# Tuning a nanobody against toxin CcdB

Our target is toxin CcdB, from Burkholderiales genera incertae sedis.

Target sequence: MARYDVYANPSVRERPHTPFLLDVQNDFIDAIGSRVVIPLRSAADFGPPALRLNPVIEVDGLEYVLDTAALGAIVRSELRQPLANLRIHQPLIAEALDALFGAY

Starting nanobody, numbered sequentially along the chain: QVQLQESGGGLVQPGGSLRLSCAASGRIPSRHLMSWFRQAPGKEREFVATARKDPDRSFYADSVQGRFTVSRDNAKNTVYLQMNSLKPEDTAVYYCAIITMDDDGNITFYWGQGTQVTVSS

Co-folded model of the target and the binder:
Amino acid sequence: MARYDVYANPSVRERPHTPFLLDVQNDFIDAIGSRVVIPLRSAADFGPPALRLNPVIEVDGLEYVLDTAALGAIVRSELRQPLANLRIHQPLIAEALDALFGAY
Amino acid sequence: QVQLQESGGGLVQPGGSLRLSCAASGRIPSRHLMSWFRQAPGKEREFVATARKDPDRSFYADSVQGRFTVSRDNAKNTVYLQMNSLKPEDTAVYYCAIITMDDDGNITFYWGQGTQVTVSS
Repeated sequence: MARYDVYANPSVRERPHTPFLLDVQNDFIDAIGSRVVIPLRSAADFGPPALRLNPVIEVDGLEYVLDTAALGAIVRSELRQPLANLRIHQPLIAEALDALFGAY
Repeated sequence: QVQLQESGGGLVQPGGSLRLSCAASGRIPSRHLMSWFRQAPGKEREFVATARKDPDRSFYADSVQGRFTVSRDNAKNTVYLQMNSLKPEDTAVYYCAIITMDDDGNITFYWGQGTQVTVSS
């Protein structure tokens, strides 16, 4: 498992609205039992995205909205095989995190 | 260690108002956010609002935009959530969170115990 890996949401019930989770945890902390993830929402179910905070990201030819303000921690054992890696979109993801953490 | 104490929850009629408070104590990391989340029965915990240093940059879930206002008193390390025009759909346990990010981009959550808000006629 690596930073920017995409996983299927382990909650089958929530997959129609939140099909994927994006791992944003630093790779140096790989022995600890959890990962920080951000939901990837179905675009049809997400309201108007905020410019920097909620980038639209393509996964396997379909568009999803990064719901950055809904980030959370998940136990590593609930994450299965990664389905994709979004490192190529690092600048968009980094901008979203900066928008989230820039000021309080 | 950071500790969070929520207060102000209760029972209110539709269209009513409540004001939640969350006081943070202990060692608060310098690079952090103070946010509100909520969890209704049988649903995932969802984002509600994040307080920013500039109030015009505070941001909200679409479902509460224009009805809820988040604010922060930095001297007291306390965040507030003013909830107006409450609907039955706002019924949930409301959680205060401190969200921190270190220099390597690692993110940690510190959660309060939650306060129940019930909107019922």

Every structure and binding outcome here comes from a prediction, and none has been measured in the lab.

## 1. F59R and F109M

We begin with two binder phenylalanines: F59R puts a positive charge in CDR2, and F109M puts a flexible side chain in CDR3. The parent, meaning our best design so far, has no reliable pose, so we cannot say what either ring touches. Predicted affinity worsens. The variant has no reliable pose either, and we keep the parent.

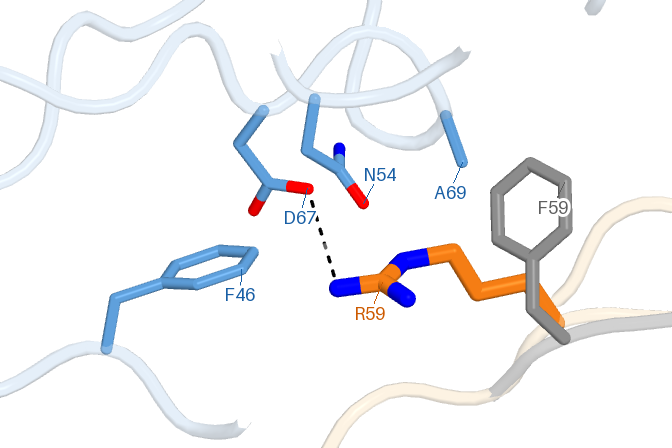
F59R near target Phe46, Asn54, Asp67 and Ala69, with the old side chain gray, the new one orange and the target's residues blue. In every panel, a dashed line is a polar contact in that particular model; the text goes by what most predictions agree on, which may be fewer bonds.

## 2. T100I and D104Y

In CDR3, T100I trades a hydroxyl for hydrocarbon, and D104Y trades an acid for an aromatic ring. Neither old residue has a known partner. In this variant, the binder's modelled hold is weaker. Its placement stays uncertain, and we drop both mutations.

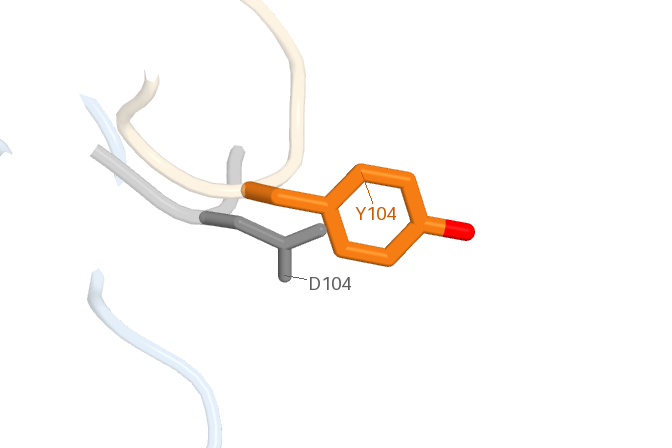
D104Y, with no target residue near enough to draw.

## 3. G105P and I107L

Still in CDR3, where contacts are undefined, G105P restricts a flexible backbone and I107L moves a side-chain branch outward. Our model estimates that the pair diminishes binding. No dependable interface appears to tell us why, so the parent stays.

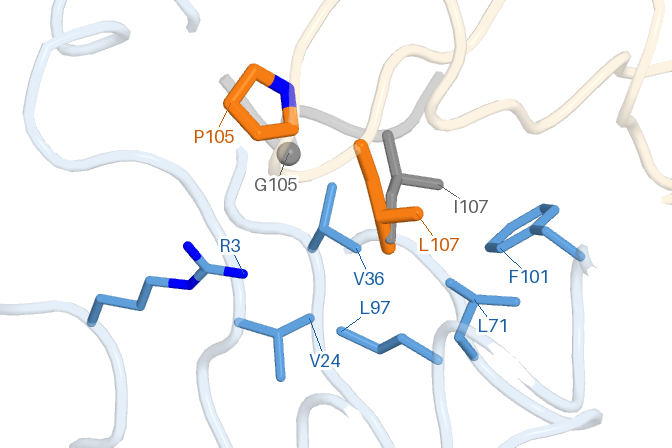
I107L and G105P, with target Arg3, Val36, Leu71, Leu97 and Phe101.

## 4. L33V and M101W

L33V shortens a hydrophobic residue in CDR1, while M101W enlarges one in CDR3. We cannot yet place either on the target. Against the parent, this is predicted to be a poorer binder. The pose remains unresolved, and neither mutation is kept.

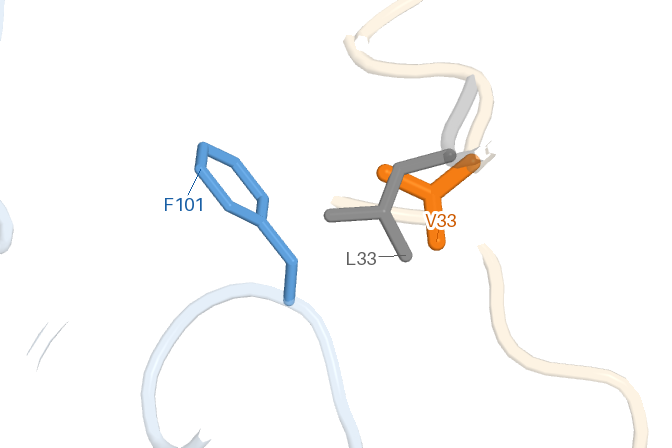
L33V beside target Phe101.

## 5. H32Y and R52Q

H32Y gives CDR1 a larger ring, and R52Q removes a positive charge from CDR2, both at sites without established contacts. Following these mutations, the nanobody is expected to bind more weakly. We still have no trustworthy complex, and we set them aside.

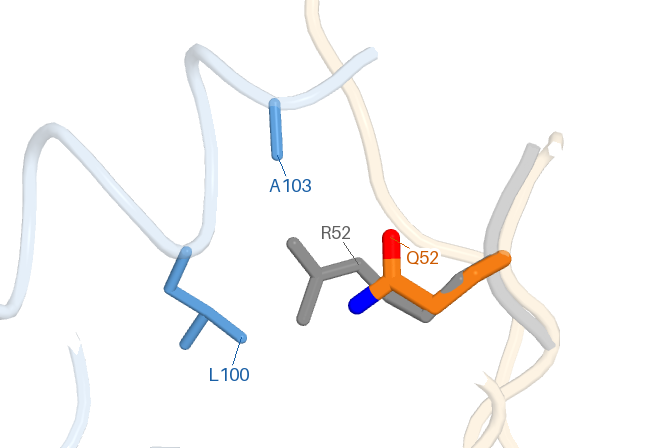
R52Q near target Leu100 and Ala103.

## 6. I99W and G105L

Now we add bulk at two CDR3 positions whose partners are unknown, with I99W and G105L. Introduced into the parent, they produce a predicted loss in binding. The extra hydrophobic surface does not settle the pose, and the parent stands.

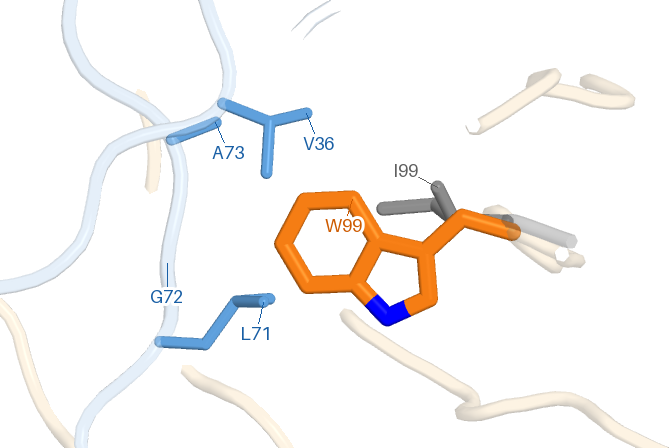
I99W near target Val36, Leu71, Gly72 and Ala73.

## 7. R52T and M101W

R52T swaps the long CDR2 arginine for a short polar residue, and M101W returns in CDR3. The old contacts are again undefined. Computed affinity goes down. Without a credible pose we cannot divide the blame, and we discard both.

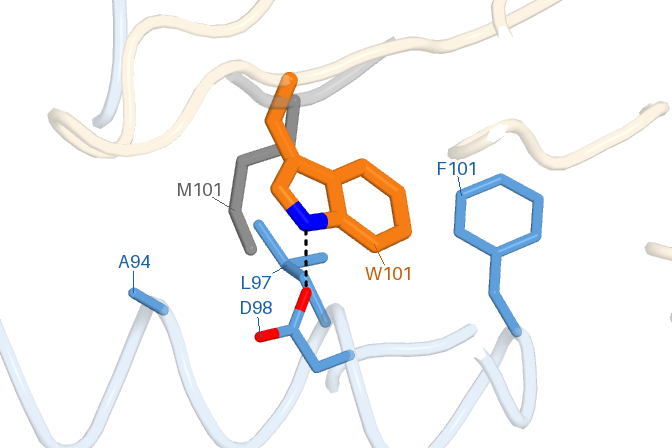
M101W near target Ala94, Leu97, Asp98 and Phe101.

## 8. D104T and N106D

Together, D104T and N106D move a negative charge two places along CDR3, between residues with no assigned partners. This variant's predicted grip on the target is weaker. It cannot be placed with confidence, so we leave the charge where it was.

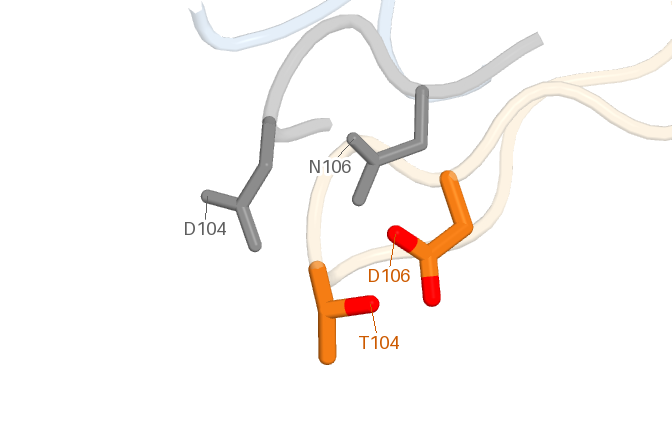
N106D and D104T, with no target residue in drawing range.

## 9. H32Y and F109W

Here two rings grow, through H32Y in CDR1 and F109W in CDR3. What the original rings touch is uncertain. The model estimates that binding is reduced. It offers no firm pose to explain that, and the parent remains.

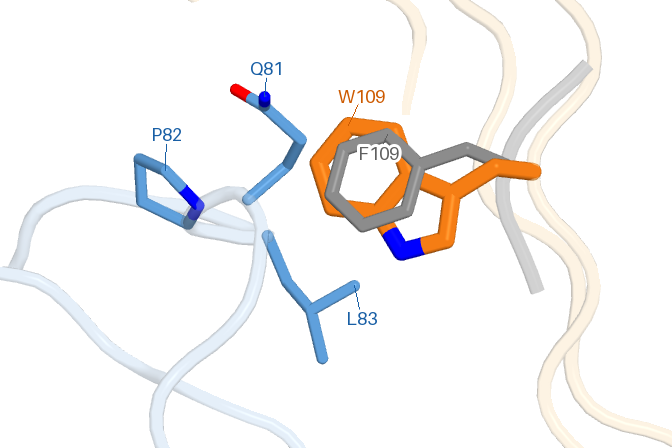
F109W near target Gln81, Pro82 and Leu83.

## 10. S30D and H32S

In CDR1, S30D adds an acid and H32S replaces a ring with a small hydroxyl side chain. Neither site has a defined contact. The pair is predicted to leave us a worse binder, still without a settled position. Tyrosine and serine have now both lost at binder position 32, though never alone.

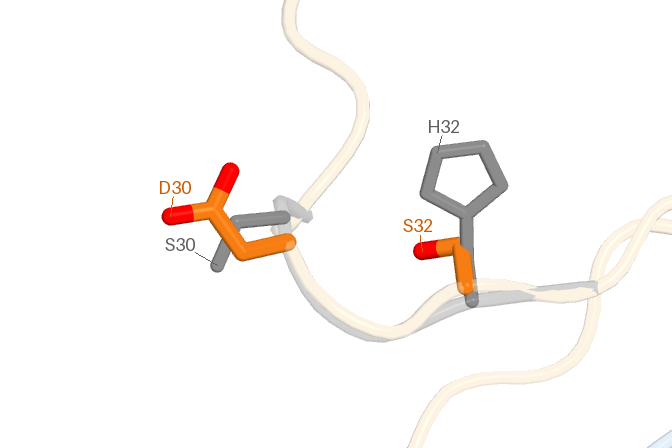
H32S and S30D, with no target residue close enough to show.

## 11. I99R

This step has a single mutation, I99R, which puts a charge in place of a hydrophobic CDR3 residue of unknown contacts. The nanobody is then predicted to bind less strongly, and we reject it. The pose is unreliable, so the reason is open, but this time the loss belongs to one substitution.

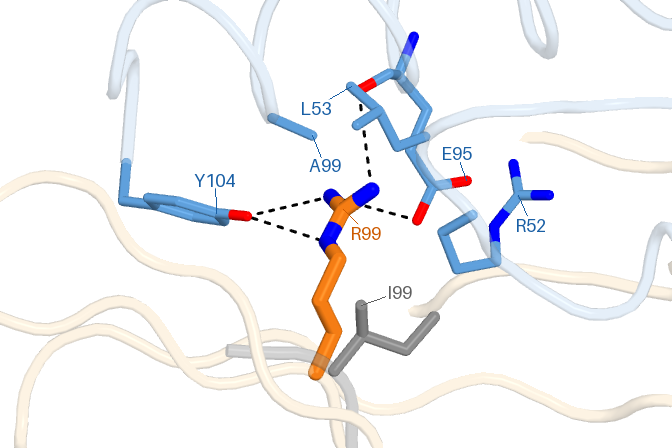
I99R near target Arg52, Leu53, Glu95, Ala99 and Tyr104.

## 12. F59I and F109T

We return to the phenylalanines of CDR2 and CDR3, their partners still undetermined, and put in smaller, branched residues with F59I and F109T. They bring a loss in modelled binding. No convincing interface emerges, and our parent is still the starting sequence.

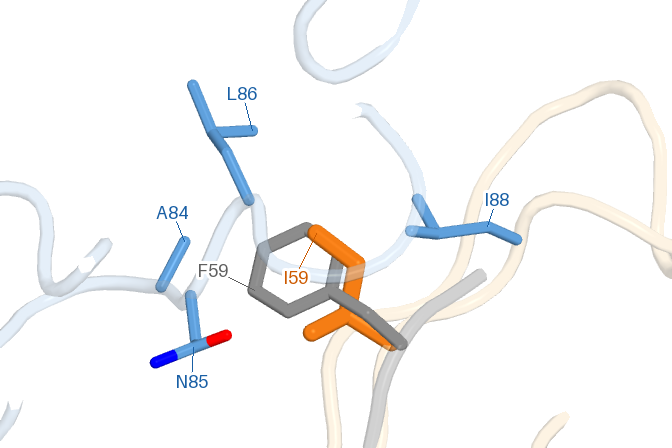
F59I near target Ala84, Asn85, Leu86 and Ile88.

## 13. D103S and G105N

D103S removes one of three consecutive aspartates in CDR3, and G105N gives a nearby glycine a polar side chain. Neither old residue has a known contact. Predicted affinity improves, and this becomes the new parent.

Now we have a pose we can read. Binder Asn105 hydrogen-bonds through its backbone to target Arg3, while binder Ser103 makes no persistent contact. Since that bond uses the main chain, the benefit may come from the loop's shape or reduced charge. We cannot credit either mutation alone.

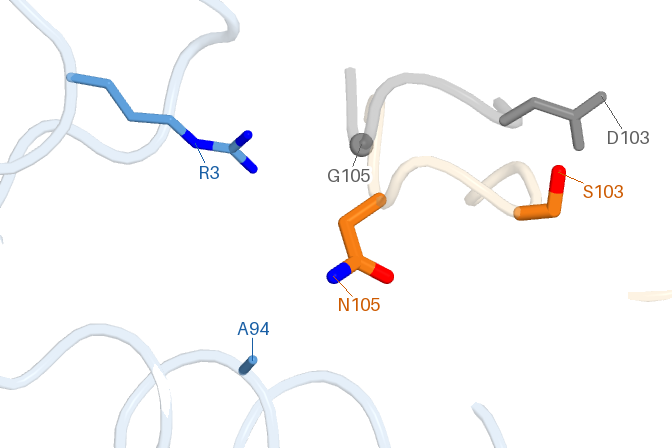
G105N and D103S, with target Arg3 and Ala94.

## 14. F59I and I107W

Next come F59I and I107W. In the parent, binder Phe59 in CDR2 rests against target Leu53, Ala69 and Leu100, and binder Ile107 in CDR3 nestles against target Val36, Leu71 and Leu97. In the variant, the computed hold is about unchanged, so the parent stays.

The pose, however, is different. Binder Ile59 now meets target Gln90 and Ala94, and binder Trp107 meets target Pro55 and Leu92. A similar outcome can hide a different interface, so this does not show that the original patches accept these side chains.

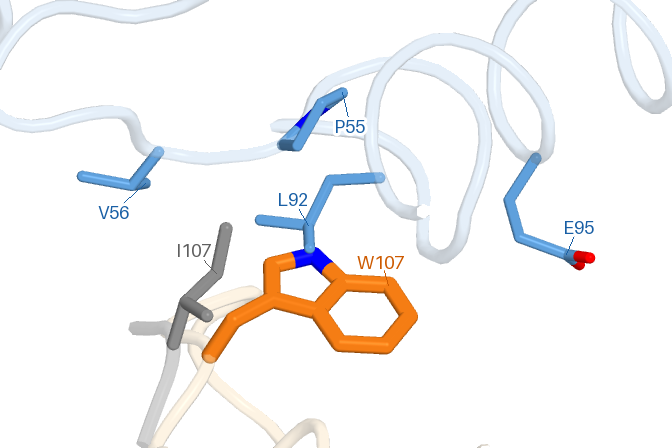
I107W with target Pro55, Val56, Leu92 and Glu95.

## 15. R57G

R57G strips the side chain from a CDR2 arginine that has no lasting contact with the target. Our model estimates that it boosts binding greatly, and we carry it forward.

Binder Gly57 makes no steady contact either, and the gains appear elsewhere. Binder Arg31 now hydrogen-bonds to the backbone of target Gly102 and lies against target Tyr104, while binder Arg52 adds a hydrogen bond to the backbone of target Ala99. Glycine's flexibility, or the removal of a bulky charge, may let these loops settle against the target's C-terminal end. A residue can matter without touching the target.

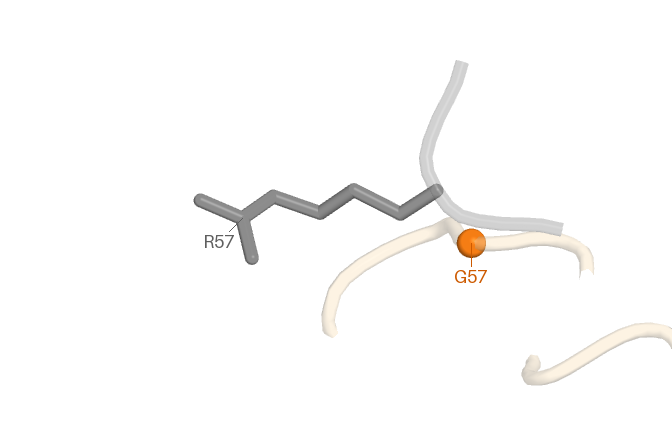
R57G, with no target residue near enough to appear.

## 16. D56P and S58T

On either side of that glycine, D56P replaces an acid with proline and S58T adds a methyl group. Neither old residue touches the target consistently. Against the parent, the pair is predicted to make a better binder, and we adopt both.

The new residues also lack steady contacts, so contacts do not explain the gain. Proline and threonine both limit backbone freedom, and together they might hold CDR2 in a useful shape.

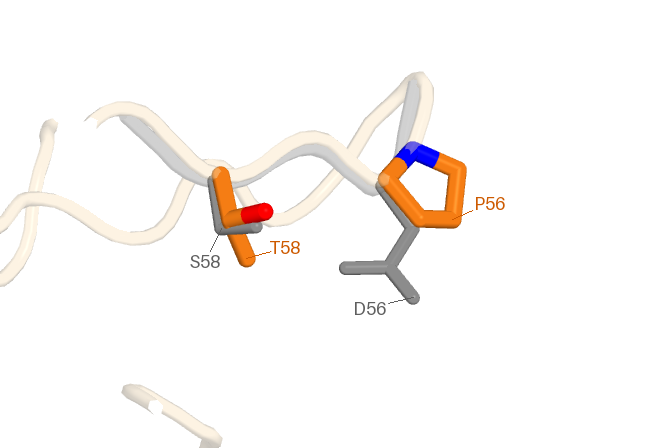
D56P and S58T, with no target residue within drawing distance.

## 17. I99R and T100E

I99R and T100E place opposite charges side by side in CDR3. Binder Ile99 packs against target Leu71 and Phe101, and binder Thr100 just grazes that phenylalanine. Following these mutations, predicted binding is far weaker, and we keep the parent.

The model can no longer place the binder reliably. Burying charges against a hydrophobic patch is probably costly. That fits the loss from I99R alone in step 11, although the glutamate may contribute too.

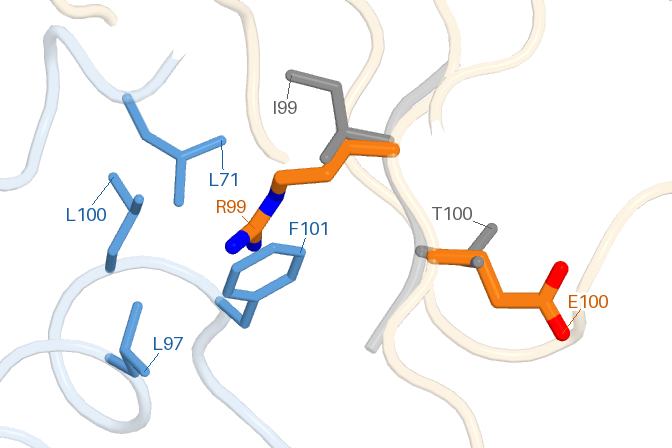
I99R and T100E, with target Leu71, Leu97, Leu100 and Phe101.

## 18. R52W and F59W

R52W and F59W put two tryptophans into CDR2. Binder Arg52 hydrogen-bonds to the backbone of target Ala99 and Leu100 and leans on target Phe101. Binder Phe59 covers target Leu53, Ala69 and Leu100. The pair produces a large predicted loss in binding and is dropped.

Binder Trp52 touches only target Leu100, and both backbone bonds are gone. Binder Trp59 keeps target Ala69, reaches target Phe46 and hydrogen-bonds to target Asp67, but gives up both leucines. The new contacts apparently cannot make up for the old. Glutamine and threonine at binder position 52 also appeared in losing pairs, which is consistent with a role for arginine's reach and hydrogen-bond donors.

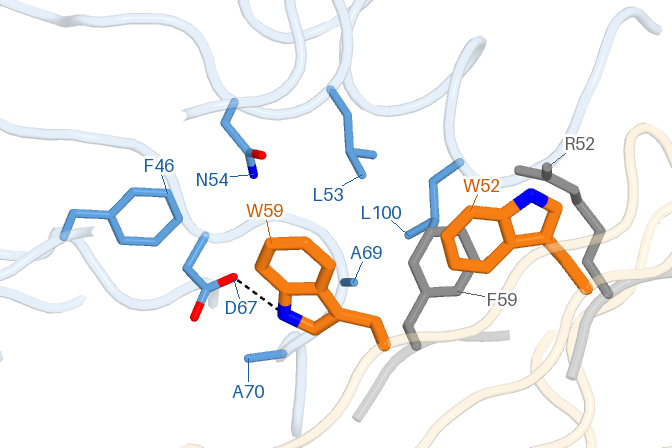
F59W and R52W, with target Phe46, Leu53, Asp67, Ala69 and Leu100.

## 19. D102E and I107L

In CDR3, D102E lengthens an acid with no stable target contact, and I107L reshapes the residue that sits against target Val36, Leu71 and Leu97. Modelled affinity worsens, so the parent stays.

Binder Glu102 still finds no regular partner. Binder Leu107 keeps target Val36 and Leu71 but exchanges Leu97 for Phe101, and binder Ile99 loses target Leu71. Meanwhile, the backbone of binder Asp104 gains a hydrogen bond to target Arg3, and binder Asn105 meets target Leu97. The loop seems to repack less favorably. I107L also lost in step 3, but we never see it alone.

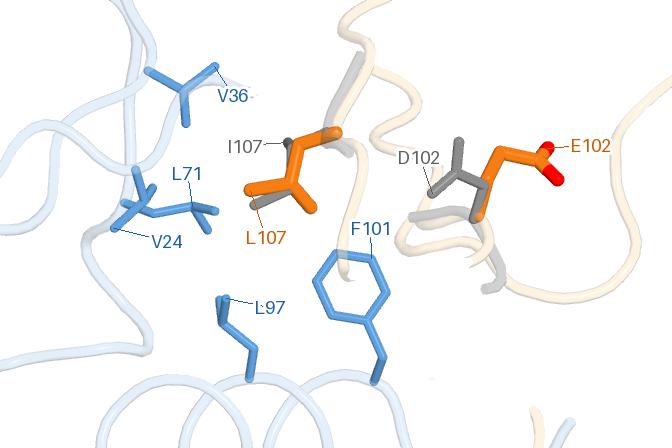
I107L and D102E, with target Val24, Val36, Leu71, Leu97 and Phe101.

## What this target wants

Our best design comes from step 16 and carries D56P, R57G, S58T, D103S and G105N. It is predicted to bind far better than the start, with a confidently modelled interface.

Final sequence: QVQLQESGGGLVQPGGSLRLSCAASGRIPSRHLMSWFRQAPGKEREFVATARKDPPGTFYADSVQGRFTVSRDNAKNTVYLQMNSLKPEDTAVYYCAIITMDSDNNITFYWGQGTQVTVSS

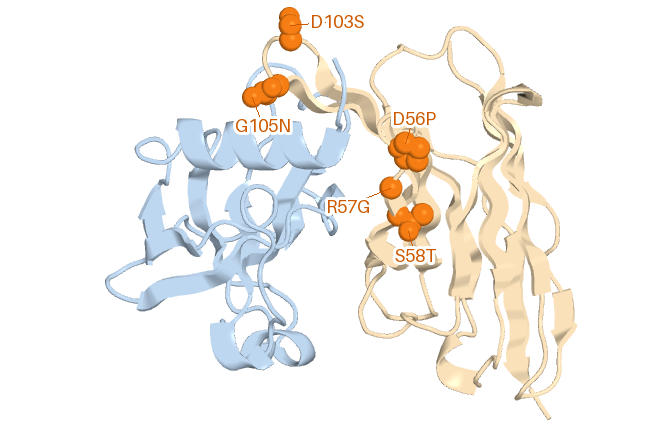
The final complex, with the target pale blue, the binder pale orange and the side chains that differ from the start as orange spheres.

The predictions favor a hydrophobic center. Binder Leu33, Ile99, Met101, Ile107 and Phe109 together cover target Val36, Leu71, Gly72, Leu97, Leu100 and Phe101. Binder Phe59 extends that surface to target Leu53 and Ala69, helped by framework Phe37 and Phe47 against target Ala69, Ala70 and Gly72. No variant that altered one of these residues improved on its parent, though nearly all carried two mutations.

Around the center, they favor hydrogen-bonding groups. Binder Arg31 forms a salt bridge with target Asp98 and bonds to the backbone of target Gly102, and binder Arg52 bonds to the backbone of target Ala99 and Leu100. In CDR3, the backbone of binder Asn105 engages target Arg3, and binder Asn106 engages target Asn26.

The predicted gains come from loop positions with little direct contact: glycine at binder position 57, proline and threonine flanking it, and the pairing of Ser103 with Asn105. The models argue against charge at binder position 99, and against tryptophans at 52 and 59 together. Three like-charge pairs remain untested, with binder Lys43, Glu44 and Glu46 near target Arg13, Glu78 and Glu14, respectively. Overall, the predictions favor keeping the hydrophobic center and its two arginines, and adjusting the loops that position them.